Student: The target is a chorismate mutase from Gammaproteobacteria: MSKLAKPTIQRCRDLDEVRQAVDALDAQIIPLLCERIQYIVQAAAFKETASDVRIYGRIEAIITRAKAYANAMGVSEDYIESVYRHLIDESIRQEKAVWLATQATQAAQTQPTDNHSG

The starting design is a 94-residue minibinder: GAEEIQALLKRFKRQVNEDYDFLEQVVEEIDAGTLSPENRERFKRIAERMGRLLPRLIAELEKDPSLFTKNQRRALRNAKSNLDYQKEKMDEAQ

Predicted starting complex, target first:
Amino acid sequence: MSKLAKPTIQRCRDLDEVRQAVDALDAQIIPLLCERIQYIVQAAAFKETASDVRIYGRIEAIITRAKAYANAMGVSEDYIESVYRHLIDESIRQEKAVWLATQATQAAQTQPTDNHSG
Amino acid sequence: GAEEIQALLKRFKRQVNEDYDFLEQVVEEIDAGTLSPENRERFKRIAERMGRLLPRLIAELEKDPSLFTKNQRRALRNAKSNLDYQKEKMDEAQ
Repeated sequence: MSKLAKPTIQRCRDLDEVRQAVDALDAQIIPLLCERIQYIVQAAAFKETASDVRIYGRIEAIITRAKAYANAMGVSEDYIESVYRHLIDESIRQEKAVWLATQATQAAQTQPTDNHSG
Repeated sequence: GAEEIQALLKRFKRQVNEDYDFLEQVVEEIDAGTLSPENRERFKRIAERMGRLLPRLIAELEKDPSLFTKNQRRALRNAKSNLDYQKEKMDEAQ
């Protein structure tokens, strides 16, 4: 997140133009969110502990940058913080679920059912 | 030696995995202003236990990183930063 685009917001003449603009943005946002979560869940395979899924310092840095961008755009910092924390929390929930499933599979594969020691 | 480091890493992984849900709950309770005295004391015990274990592992990591996998090195640093964050949140709630 080193640099984010700063768009110019067009003045809409009526509600239809507002809806068209929002629909066009949603058409970009939805595919990006779907792509983002698919990469996030892959990270589970590389994590040693459950606490690796939630890194507080990284989360706070992301939120701080999002708030700075919103402020520069004249958008409420509370708005973007609320939205982005929810996105991160849901992403963590899904990654943690994959991580737990991975640990259960690994535990089953590394423990022989009949281990006889001499 | 390497055997002692592996035993410490097993203990670290077990302790973090046993406590992570509670530690997340503590942060949420502090943010909501609902942290109980019982959960404050449990956090203190966890933080004291990790405060003894993590510095030993981080010191060994700094001496010879090759005894640790890339994922283990990341996990130790993340646990340290998370513990520091959680302790700061607890102190601010006083």

Where do they meet?

Tutor: Binder helices 1 and 3 lie against the target's stretch from Phe46 to Tyr56, which includes loop residues Glu48, Thr49, Arg54 and Ile55. Helix 1 also reaches the target helix carrying Lys96 and Trp99. All structures and binding outcomes here are computed, with no experiment behind them.

Student: What do the binder substitutions V27A, in helix 1, and N82M, in helix 3, do?

Tutor: Predicted affinity falls sharply. Val27 and Asn82 both touch target Tyr56, and Asn82 hydrogen-bonds to the target backbone at Ser51, Arg54 and Tyr56. Methionine has no amide to do that, and alanine has less reach. The variant has no reliable docked position.

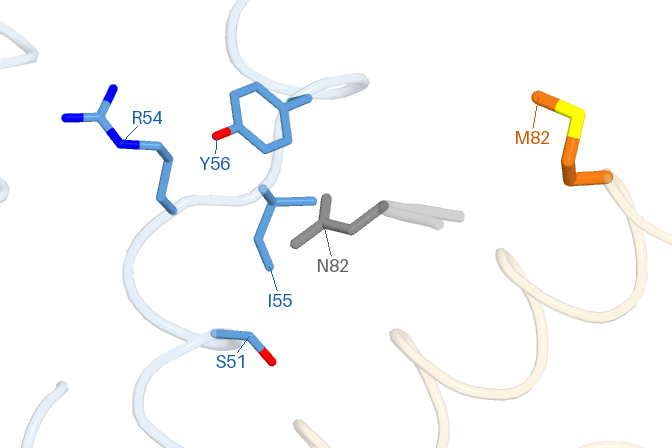
N82M overlaid on the earlier pose near Ser51, Arg54 and Tyr56, with the old side chain gray, the new one orange and target residues blue. Dashes in these pictures mark polar contacts in a single prediction; the discussion ignores those that don't recur across predictions.

Student: And N17D in helix 1, with A75S in helix 3?

Tutor: That is predicted to be beneficial and becomes the working design. Asp17 keeps asparagine's hydrogen bond to the target's Ala50 backbone and its contact with Trp99, though it leaves Thr49. Ser75 stays against target Glu48 and adds hydrogen bonds to Thr49 and Asp52, which alanine's methyl cannot make. Binder Lys13 also gains a bond to the Glu48 backbone. Either substitution could be responsible.

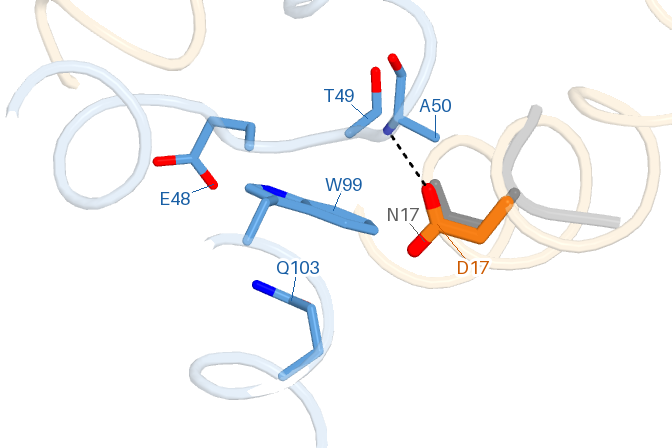
N17D beside target Thr49, Ala50 and Trp99.

Student: What about K13E in helix 1 and Q86H in helix 3?

Tutor: The modelled interaction gets much weaker. Lys13 hydrogen-bonds to target Gln103 and the Glu48 backbone; glutamate loses those bonds and puts negative charge near Glu48, so repulsion is plausible. His86 touches target Tyr56, as glutamine does.

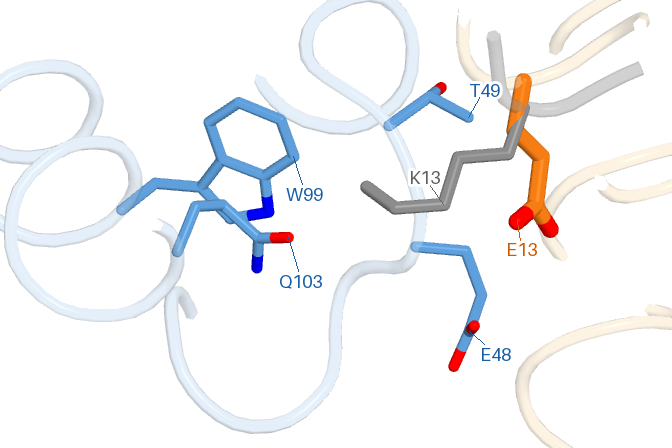
K13E near target Glu48, Thr49 and Gln103.

Student: Suppose helix 3 takes N71H, S75F and Q86M.

Tutor: That brings a large predicted loss. His71 preserves the contacts with target Phe46 and Glu48, and Met86 still meets Tyr56. Phe75, however, trades serine's hydrogen bonds to Thr49 and Asp52 for simple contact. Binder Phe12 and Val16 also leave Thr49, perhaps because the ring crowds the site.

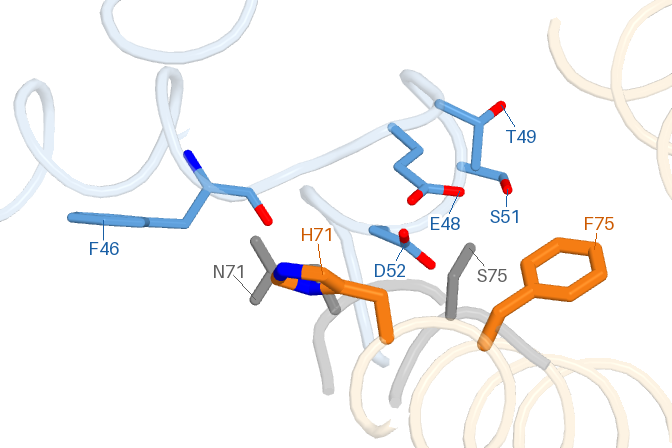
S75F and N71H near target Phe46, Glu48, Thr49 and Asp52.

Student: How do Q72I and Q86L fare on that helix?

Tutor: They are predicted to weaken binding greatly. Each keeps its target neighbor, Glu48 and Tyr56 respectively. Binder Lys13 gains a salt bridge to Glu48 but loses its earlier hydrogen bonds, and Asn71 loses its bond to the target's Phe46 backbone. The contacts don't clearly explain so large a drop.

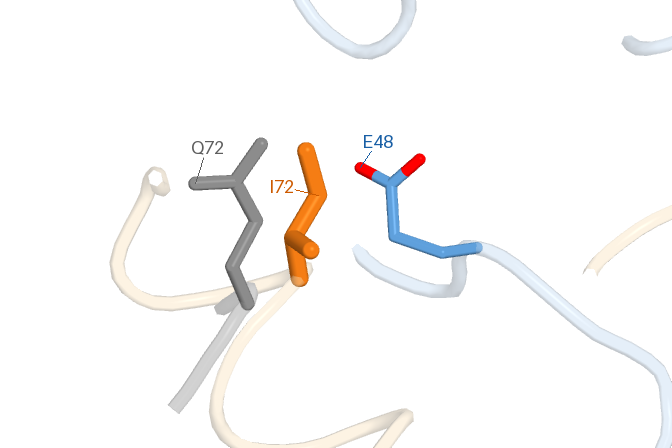
Q72I beside target Glu48.

Student: What follows from D17V with R74E, in helix 3?

Tutor: Predicted affinity drops steeply. Valine's side chain cannot hydrogen-bond, and position 17 loses both target Ala50 and Trp99. Arg74 only grazes target Phe46 and Asp52; Glu74 makes no lasting contact, and its charge may be unwelcome near Asp52.

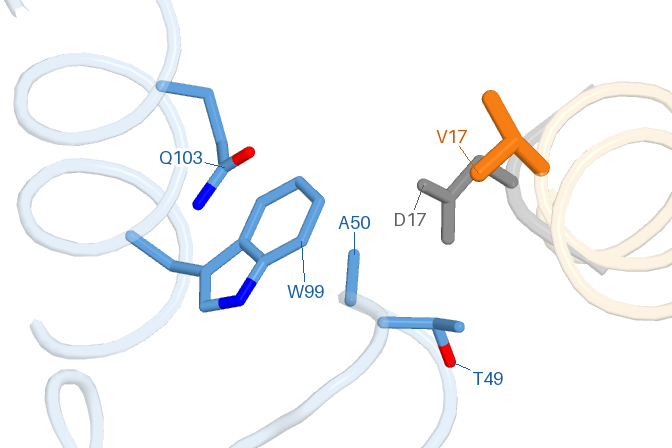
D17V near target Ala50 and Trp99.

Student: Take D17E together with N71R and Y85A in helix 3.

Tutor: The set is predicted to be strongly deleterious. No dependable pose emerges, so new contacts are unknown. Longer side chains may misplace the bonds from Asp17 and Asn71 to the target backbone, while alanine removes the ring that rests against target Tyr56.

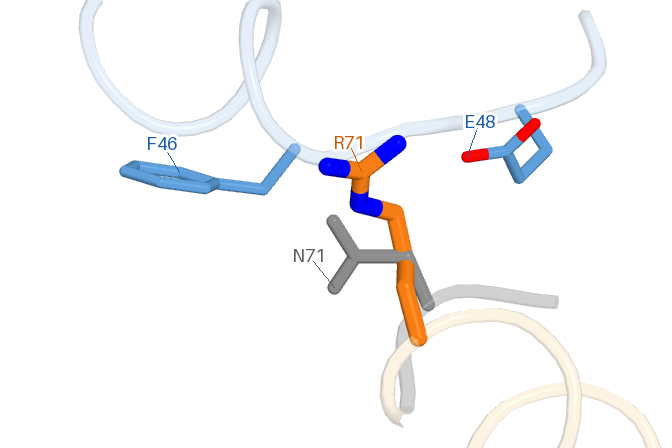
N71R overlaid on the earlier pose near target Phe46 and Glu48.

Student: And D17F with Q86D?

Tutor: The predicted loss is large. Phe17 touches target Trp99 and Leu100, a reasonable setting for a ring, but gives up the bond to Ala50. The shorter Asp86 hardly reaches target Tyr56. Added hydrophobic contact apparently doesn't offset these losses.

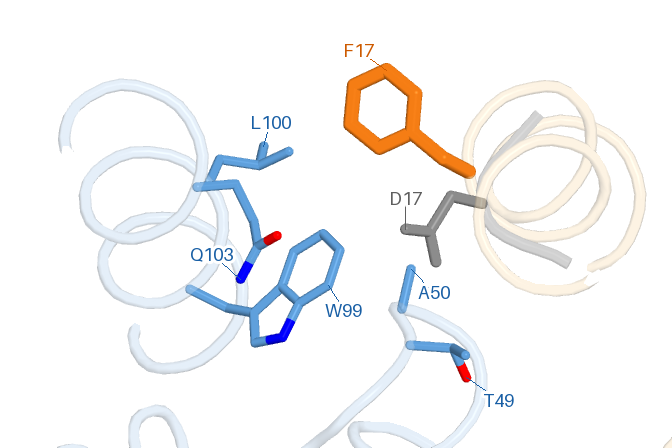
D17F near target Ala50, Trp99 and Leu100.

Student: What about Y20W and E24W in helix 1, plus Y85F?

Tutor: Modelled binding gets far weaker. Trp20 keeps target Ala50 but swaps Lys96 for Ser51. Trp24 still lies against target Arg54, yet lacks glutamate's salt bridges to Arg54 and Lys96. Phe85 stays on target Tyr56, while binder Val27 loses it. The basic patch probably prefers an acidic partner.

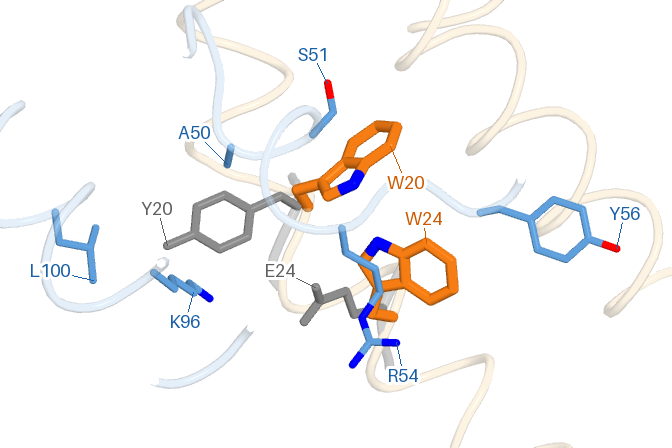
Y20W and E24W near target Ala50, Arg54 and Lys96.

Student: How does S75R with Q86L compare?

Tutor: Predicted affinity falls a long way, and the binder's placement becomes uncertain. Arginine might seem suited to target Glu48 and Asp52, but it may be too long for the space where serine hydrogen-bonds. Leucine's share is unresolved.

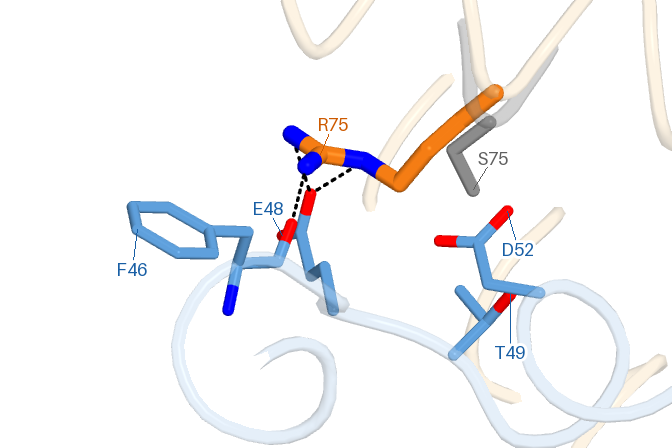
S75R near target Glu48, Thr49 and Asp52.

Student: Consider E24D, S75N and Y85R.

Tutor: They are predicted to be highly deleterious, and no convincing complex forms. Aspartate keeps the charge but may fall short of target Arg54 and Lys96. Asparagine is bulkier than Ser75, and arginine replaces the aromatic partner of target Tyr56.

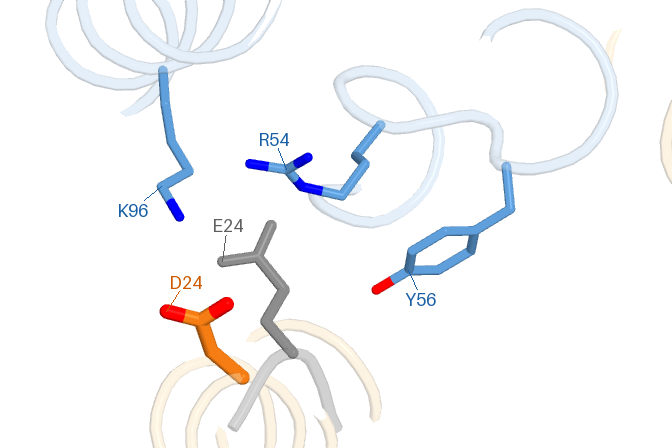
E24D overlaid on the earlier pose near target Arg54 and Lys96.

Student: What if helix 3 carries N78V, A79K and Y85M?

Tutor: The modelled interaction weakens greatly. Ala79 only brushes target Ser51, whereas Lys79 hydrogen-bonds to Thr49 and Ser51 and forms a salt bridge with Asp52. But Val78, though still against target Ile55, loses asparagine's bond to Asp52, and several helix 1 contacts disappear. Met85 keeps target Tyr56. New polar contacts evidently don't guarantee a predicted gain.

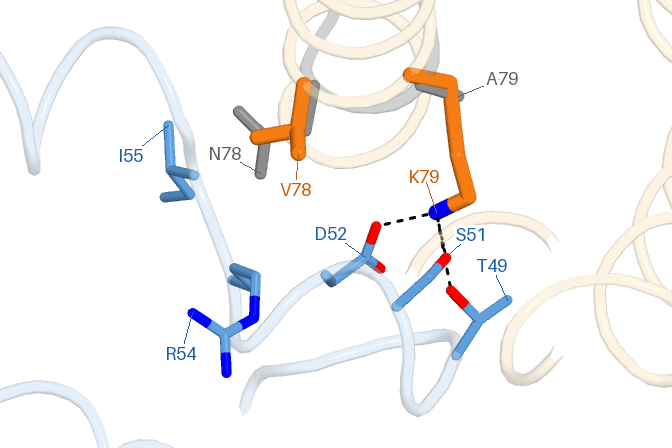
N78V and A79K near target Ser51, Asp52 and Ile55.

Student: And D17Q with N82D?

Tutor: The pair is predicted to weaken binding severely. Gln17 keeps target Trp99 but loses the Ala50 bond. Asp82 retains the backbone bond to target Tyr56 and loses those to Ser51 and Arg54, probably because a carboxylate cannot donate hydrogen bonds as an amide does.

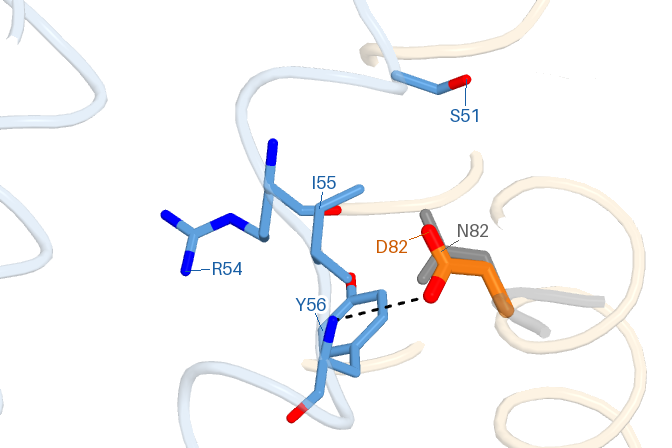
N82D beside target Ser51, Arg54 and Tyr56.

Student: What comes of F12M in helix 1, with N71Q and Y85E?

Tutor: A large predicted loss, with no trustworthy pose. The original residues meet target Thr49, Phe46 and Glu48, and Tyr56, respectively. Losing the rings or lengthening the amide could each disturb the fit.

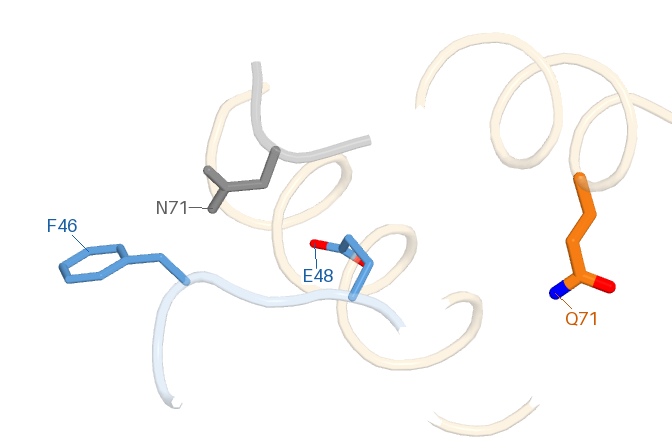
N71Q overlaid on the earlier pose near target Phe46 and Glu48.

Student: How about Y20D, with M50Q in helix 2 and A93T in helix 3?

Tutor: Predicted affinity rises, and this becomes the working design. Tyr20 rests against target Ala50 and Lys96; Asp20 keeps Ala50 and forms a salt bridge with Lys96. Binder positions 50 and 93 make no sustained target contact before or after. The gain comes despite binder Phe12 leaving Thr49 and Asn71 losing its bond to Phe46. The salt bridge is the likeliest cause, though no design isolates it.

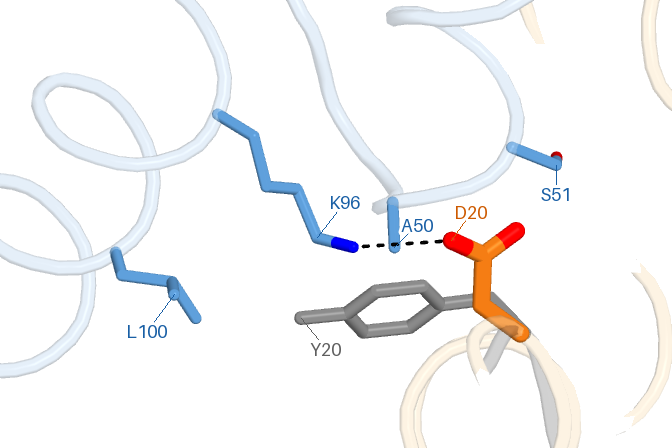
Y20D near target Ala50 and Lys96.

Student: And N82S with Y85N?

Tutor: Modelled binding becomes much weaker, and the binder finds no settled position. Serine is probably too short to reproduce Asn82's bonds to the target backbone, and asparagine offers target Tyr56 less surface than tyrosine does.

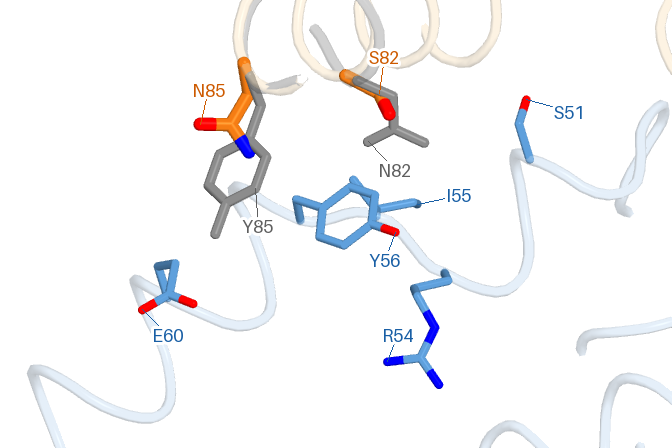
N82S and Y85N overlaid on the earlier pose near target Ser51, Arg54 and Tyr56.

Student: Which design is best overall?

Tutor: The one carrying N17D, Y20D, M50Q, A75S and A93T. Its interface is confidently modelled, and its predicted binding is far stronger than the starting design's.

Its sequence is: GAEEIQALLKRFKRQVDEDDDFLEQVVEEIDAGTLSPENRERFKRIAERQGRLLPRLIAELEKDPSLFTKNQRRSLRNAKSNLDYQKEKMDETQ

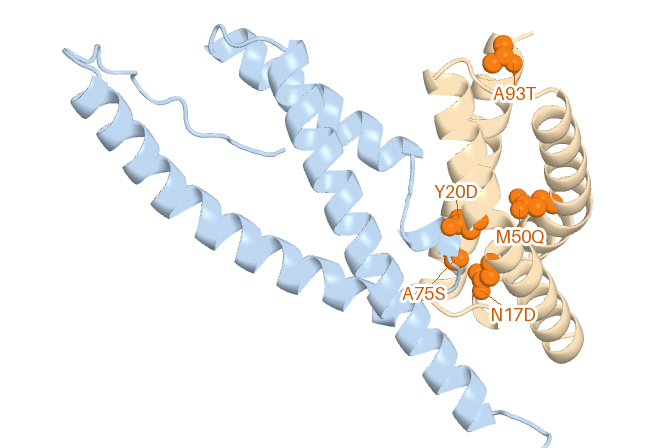
The final complex, with the target pale blue, the binder pale orange and side chains that differ from the start as orange spheres.

Student: So what does this target want from a binder?

Tutor: On helix 1, the predictions favor acidic residues facing the target's basic patch: Asp20 and Asp21 for Lys96, and Glu24 for Arg54. They also favor Asp17 bonding to the target's Ala50 backbone, and Lys13 donating hydrogen bonds to Gln103 and the Glu48 backbone.

On helix 3, they favor compact polar side chains: Ser75 and Asn78 for target Asp52, and Asn82 for the backbone at Ser51, Arg54 and Tyr56. Binder Val27, Tyr85 and Gln86 surround the target's Tyr56 ring.

The predictions argue against bulk at binder position 75, negative charge at 13, large rings in place of the acids, and replacing Asn82 or Tyr85. Since substitutions always come in groups, each of these preferences is an inference.